User: What is the target?

Model: It is a PadR-like transcriptional regulator from Actinomycetes, possibly just one domain of it.

User: The binder is a nanobody, and both chains are numbered sequentially.

Target: MTGPLLDVLEVLLEHAGGREKPYGWVIMKAVGRSGPTVYGVLDRLEEWGWVTGTWEELSEDEGRPRRRCYEVTPTGRVRAEALLMQRNRPARGFTLFRSPVSDGAR

Starting binder: EVQLVESGGGLVQAGGSLRLSCVASGITSDIAFWAWYRQPPGNERDWVATIEGKHPDYADSVKGRFTVSRDNAKNTLYLQMNSLEPEDTATYYCWDRESNIWGQGTLVTVSS

Structure prediction before any mutation:
Amino acid sequence: MTGPLLDVLEVLLEHAGGREKPYGWVIMKAVGRSGPTVYGVLDRLEEWGWVTGTWEELSEDEGRPRRRCYEVTPTGRVRAEALLMQRNRPARGFTLFRSPVSDGAR
Amino acid sequence: EVQLVESGGGLVQAGGSLRLSCVASGITSDIAFWAWYRQPPGNERDWVATIEGKHPDYADSVKGRFTVSRDNAKNTLYLQMNSLEPEDTATYYCWDRESNIWGQGTLVTVSS
């Protein structure tokens, strides 16, 4: 398992309880890694059944591009949480007390 | 800075085909979200096709006739246009969502 994989899982789990499914663009910005890296991870997670990607629904007249939304499946949530716990050691704790105050606005 | 240059436009008869290219330069990594738009004469710019990662999507008016693809080694986005109709006449633009940069456009004219 790679750092980019863990980063993407953290972002997806942060959104799992929310009303908004993150688009691939949002995930890329949150993770701060290249598009090919992030989409490679998302493709693998879809293959594993941990994540589903779906196109947003727009009205027939809507002239803008549909965006691809991602969400964690029930199986994916369980497995991602276990994996992150296995890999999520004291480093997370020290990171939190050093984090910027405004960490969610982006 | 990112620059996008479209090519491949021209005059074609209804029922014909064209392949458009959009070459990107000044990029530091592959473009994750590319799109084709078109602007018919005297009208607003309309979305045509998107490729997000490896996932293509199309406006309903072009599904089955147009195919978007990419060649990351050449930093190039393609639009294969088949079964062209006069209504497809427009200036075609490519767009990189990350940089919000548009190309200069390439004119496609479909005669009846």

Where do they meet?

Model: The site spans the target's helices (W25, M28, G35, P36, Y39, D43, E46), strands (W55, R68, Y70) and a loop (G63 to R66). Every structure and binding effect here is computed, not measured. The best binder so far serves as the working design.

User: The binder's H55, in CDR2, hydrogen-bonds to target D43 and rests against target W55 and R68. True or false: H55Y favors binding.

Model: False; it is predicted to disfavor binding. No reliable pose emerges, but tyrosine may be too large here.

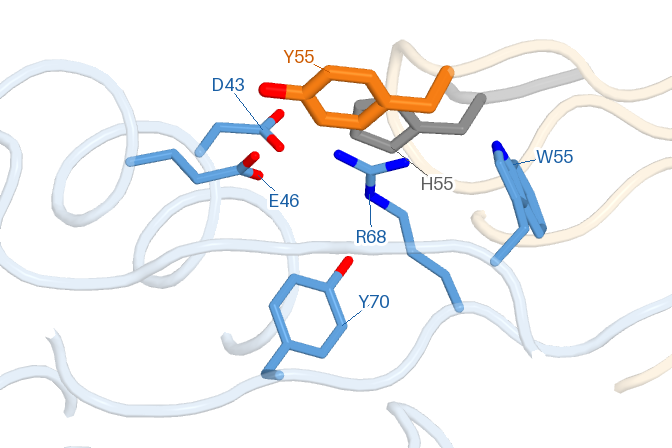
H55Y near target D43, W55 and R68, with the old side chain gray, the new one orange and target residues blue. The close-ups each come from a single predicted structure, whose polar contacts are dashed; the text counts only contacts that most of the models share.

User: Does H55F, replacing that same histidine, weaken or strengthen the grip?

Model: It weakens the predicted grip, again leaving the pose uncertain. Phenylalanine keeps a ring but cannot hydrogen-bond to target D43.

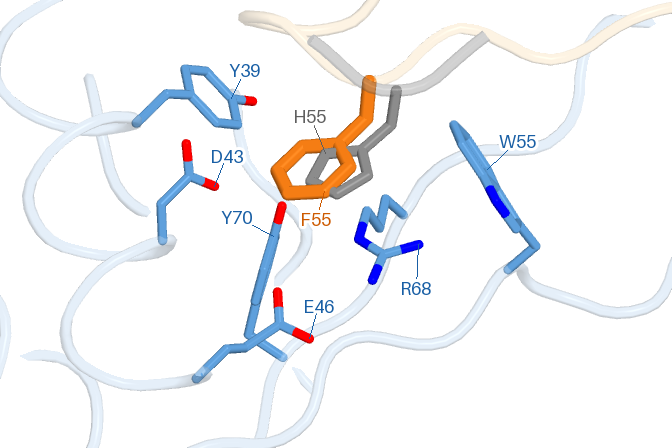
H55F near target D43, W55 and R68.

User: In CDR1, D30 lies against target P36. Does D30N hold the target more firmly?

Model: No, about as firmly in the prediction. Asparagine only grazes P36, suggesting that this contact and the charge matter little. D30 stays.

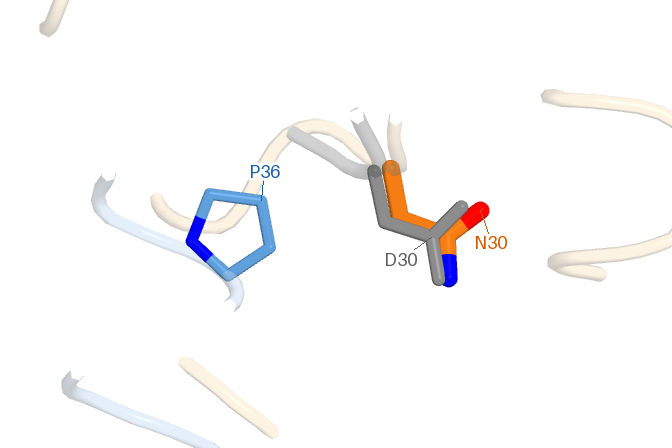
D30N near target P36, with the old binder overlaid on the new pose.

User: In CDR3, R97 leans on target W25, close to the target's similarly charged R67. Does R97Y weaken the interaction?

Model: Yes, it is predicted to, and no dependable pose results. Arginine against tryptophan may be worth more than relief from repulsion.

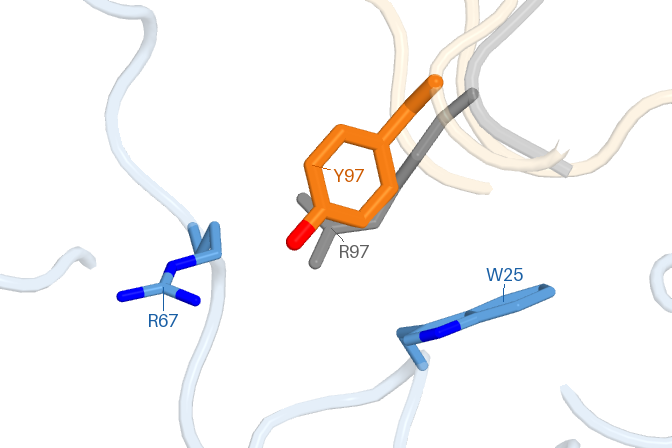
R97Y near target W25 and R67.

User: G53, in CDR2, scarcely reaches target Y39. True or false: G53N favors binding.

Model: False; predicted binding is essentially unaffected, so G53 stays. Asparagine meets Y39 and hydrogen-bonds to target D43, perhaps only repaying the cost of burying a polar group.

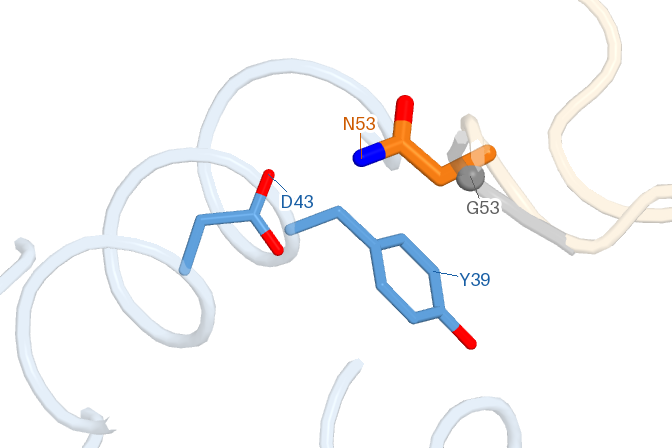
G53N near target Y39 and D43.

User: E52, in CDR2, packs against target Y39 and hydrogen-bonds to it and to the target's R68 backbone. Does E52T weaken or strengthen the grip?

Model: It weakens the modelled grip. The pose is uncertain, but threonine is probably too short to bridge those partners.

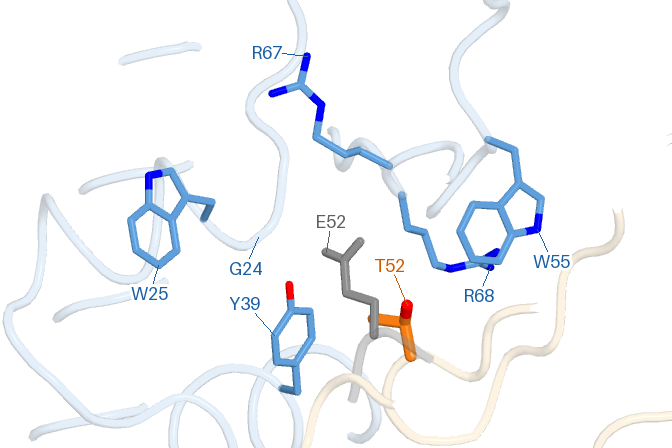
E52T near target Y39 and R68.

User: Does H55Q, replacing the histidine that touches target D43, W55 and R68, hold the target more firmly?

Model: No, less firmly by prediction, with no trustworthy pose. Glutamine can hydrogen-bond, so histidine's compact ring probably matters too.

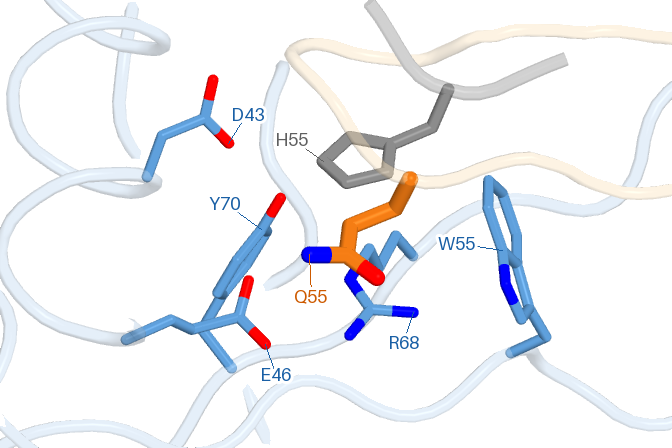
H55Q near target D43, W55 and R68.

User: D57, in CDR2, touches target W55 and forms a salt bridge with target R66. Does D57M weaken the interaction?

Model: Yes, the predicted loss is large. No pose is convincing, and the likely cause is that neutral methionine cannot make the salt bridge.

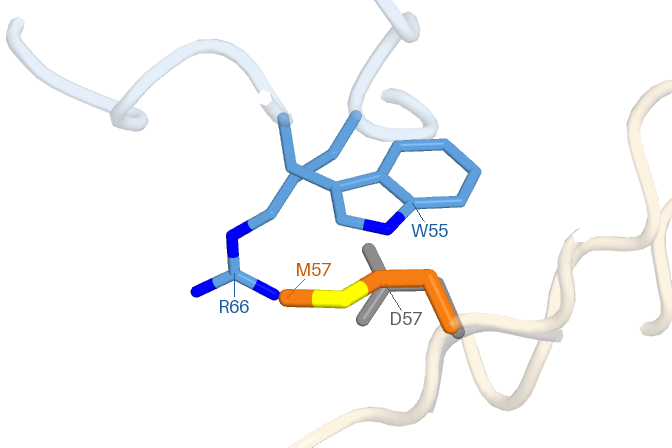
D57M near target W55 and R66.

User: P56, in CDR2, just brushes target W55. True or false: P56V favors binding.

Model: False; it is expected to disfavor binding, and the pose is unresolved. Proline may serve to shape the loop.

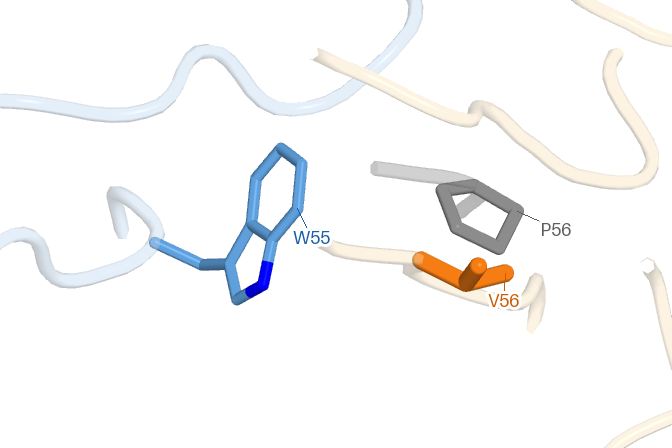
P56V near target W55.

User: The backbone of Y58, in CDR2, hydrogen-bonds to target R66. Does Y58R weaken or strengthen the grip?

Model: It strengthens the predicted grip and becomes the working design. The backbone bond persists, and the binder's D60 gains a salt bridge with R66. Binder A32 replaces D30 against target P36, while E52 loses its bond to the target's R68 backbone. The benefit seems indirect, perhaps through that new bridge.

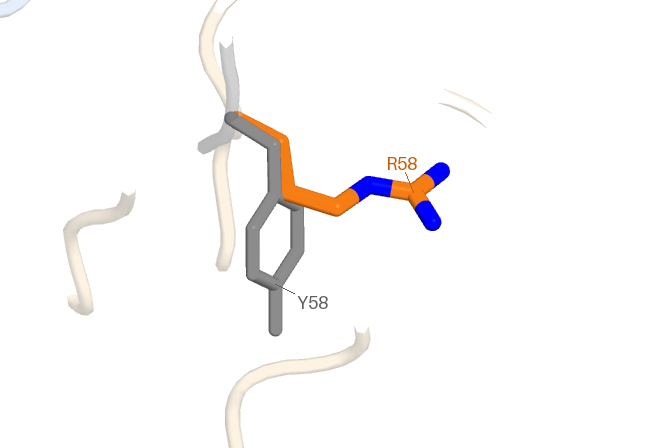
Y58R, with no target residue close enough to draw.

User: R97 still lies against target W25. Does R97F hold the target more firmly than this working design?

Model: No, less firmly in the model, although phenylalanine also contacts W25. With both aromatics faring worse, arginine's positive charge over the tryptophan ring plausibly helps.

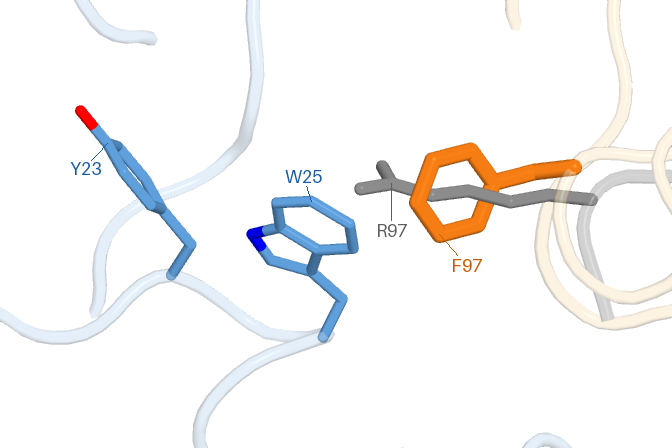
R97F near target Y23 and W25.

User: Does P56E, replacing the proline that grazes target W55, weaken the interaction?

Model: Yes, it is predicted to. Glutamate hardly touches W55 either, and the binder's K63 now sits near target R66, both positive. A looser loop may be responsible.

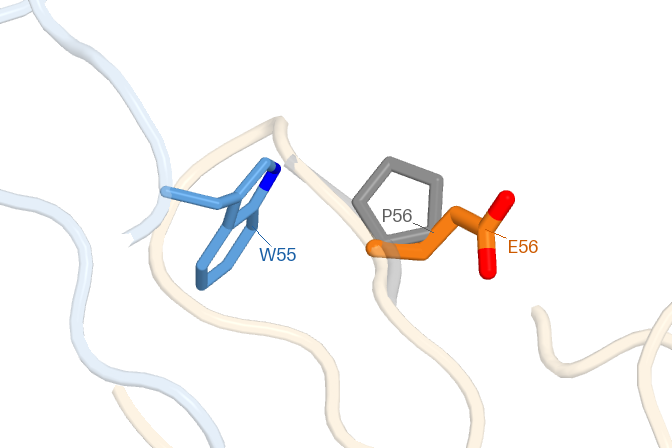
P56E near target W55.

User: S99, in CDR3, has no lasting target contact. True or false: S99N favors binding.

Model: True in the prediction, so it joins Y58R in the working design. Asparagine makes no lasting contact either, but binder F33 now meets target G24, W25 and M28. Binder A32 leaves target Y39, and H55 loses a hydrogen bond to target E46. The gain may come from the loops resettling.

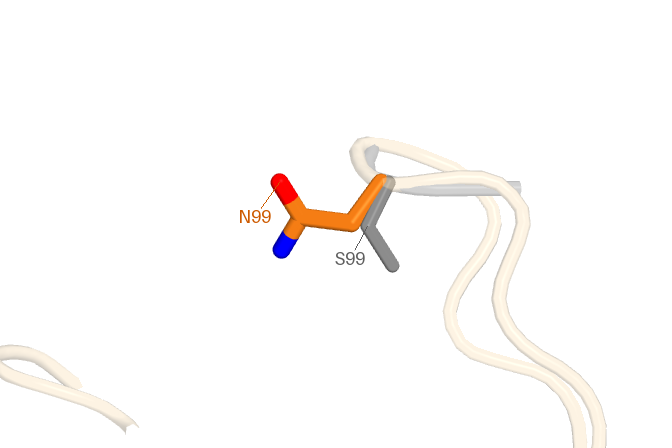
S99N, with no target residue close enough to draw.

User: H55 now touches target Y39, W55 and R68, hydrogen-bonding to D43 and R68. Does H55E weaken or strengthen the grip?

Model: It greatly weakens the predicted grip. Glutamate forms a salt bridge with R68 but sits near the target's acidic D43 and E46, and several other contacts disappear. Repulsion and the missing ring probably outweigh the bridge.

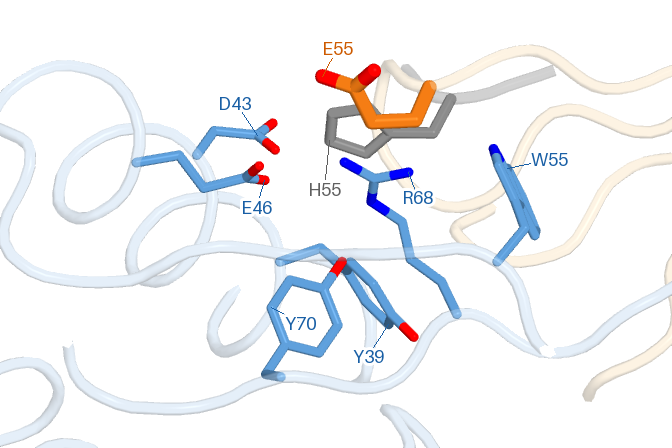
H55E near target D43, E46 and R68.

User: E52 now hydrogen-bonds to target Y39 and touches both it and target W55. Does E52D hold the target more firmly?

Model: No, far less firmly by prediction. Aspartate keeps those contacts and adds target R68, while binder F33 leaves target M28 amid other shifts. The contacts do not explain so large a loss, though as with threonine, length may matter.

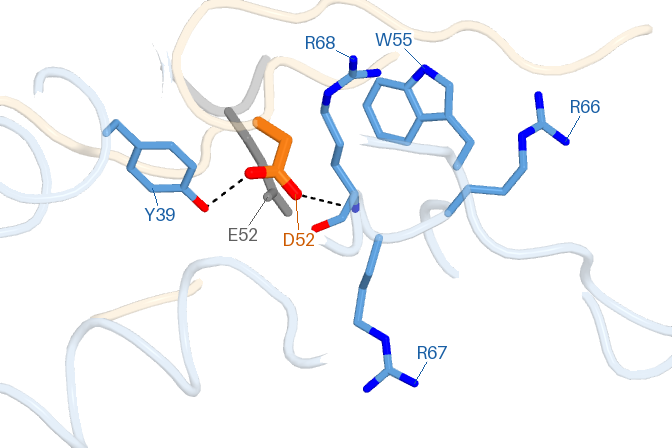
E52D near target Y39, W55 and R68.

User: A32, in CDR1, rests on target G35 and P36. Does A32I weaken the interaction?

Model: No, the predicted interaction tightens, and the working design takes on A32I. Isoleucine keeps both contacts and reaches target Y39, probably filling this nonpolar patch better. Binder S29 gains target P36 and E98 gains target W25, while F33 loses target G24 and E98 its bond to the target's G35 backbone.

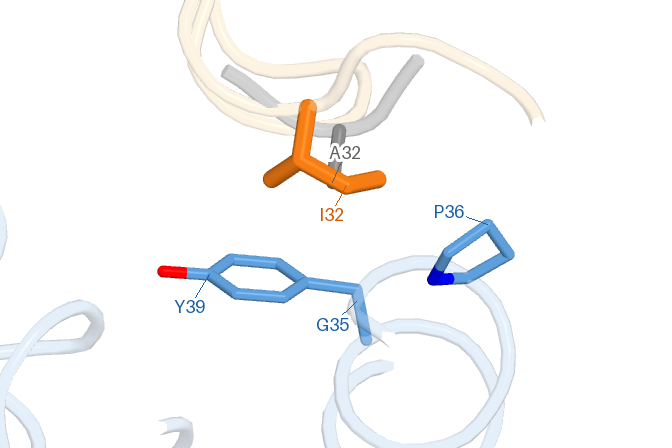
A32I near target G35, P36 and Y39.

User: P56 still only skims target W55. True or false: P56N favors binding.

Model: False; it is predicted to disfavor binding strongly. Asparagine also skims W55, while binder H55 trades its hydrogen bond with target R68 for one with E46, and K63 nears target R66. Like valine and glutamate, it lacks proline's rigidity, which may position the neighboring residues.

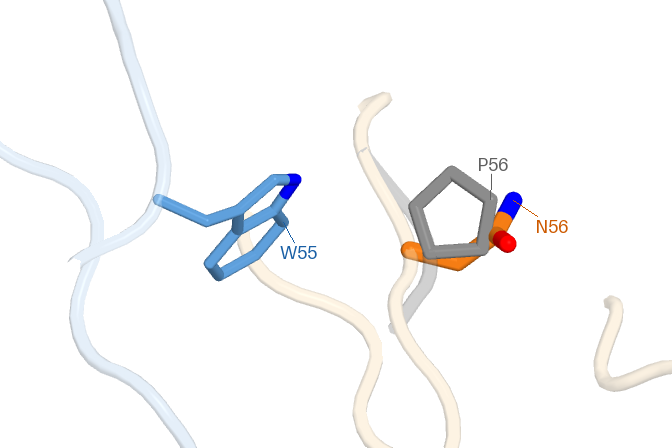
P56N near target W55.

User: Which design is best overall?

Model: A32I+Y58R+S99N, which is predicted to bind far better than the starting binder.

Final binder: EVQLVESGGGLVQAGGSLRLSCVASGITSDIIFWAWYRQPPGNERDWVATIEGKHPDRADSVKGRFTVSRDNAKNTLYLQMNSLEPEDTATYYCWDRENNIWGQGTLVTVSS

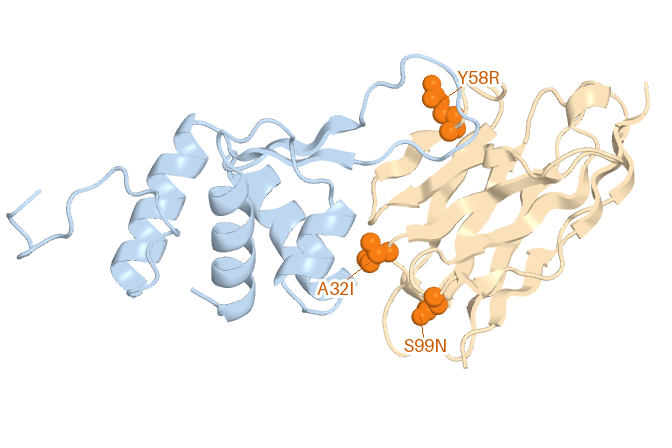
The final complex, target pale blue and binder pale orange, with side chains that differ from the start as orange spheres.

User: What does this target want from a binder?

Model: The predictions favor a CDR2 with glutamate at 52 for target Y39, histidine at 55 against target W55 and R68, a rigid proline at 56, and aspartate at 57 for target R66. Binder D60 also pairs with R66, and K54 with target D43, though neither is tested by substitution.

On the helices, they favor isoleucine over alanine at binder position 32, covering target G35, P36 and Y39, and arginine at 97 against target W25. Binder F33 and E98 cover target W25 and M28, while framework Y37 and W47 meet target P65. Arginine at 58 and asparagine at 99 appear to help indirectly.

The predictions argue against shortening binder residue 52, putting a larger aromatic, glutamine or glutamate at 55, replacing the proline at 56, removing the charge at 57, or placing an aromatic at 97.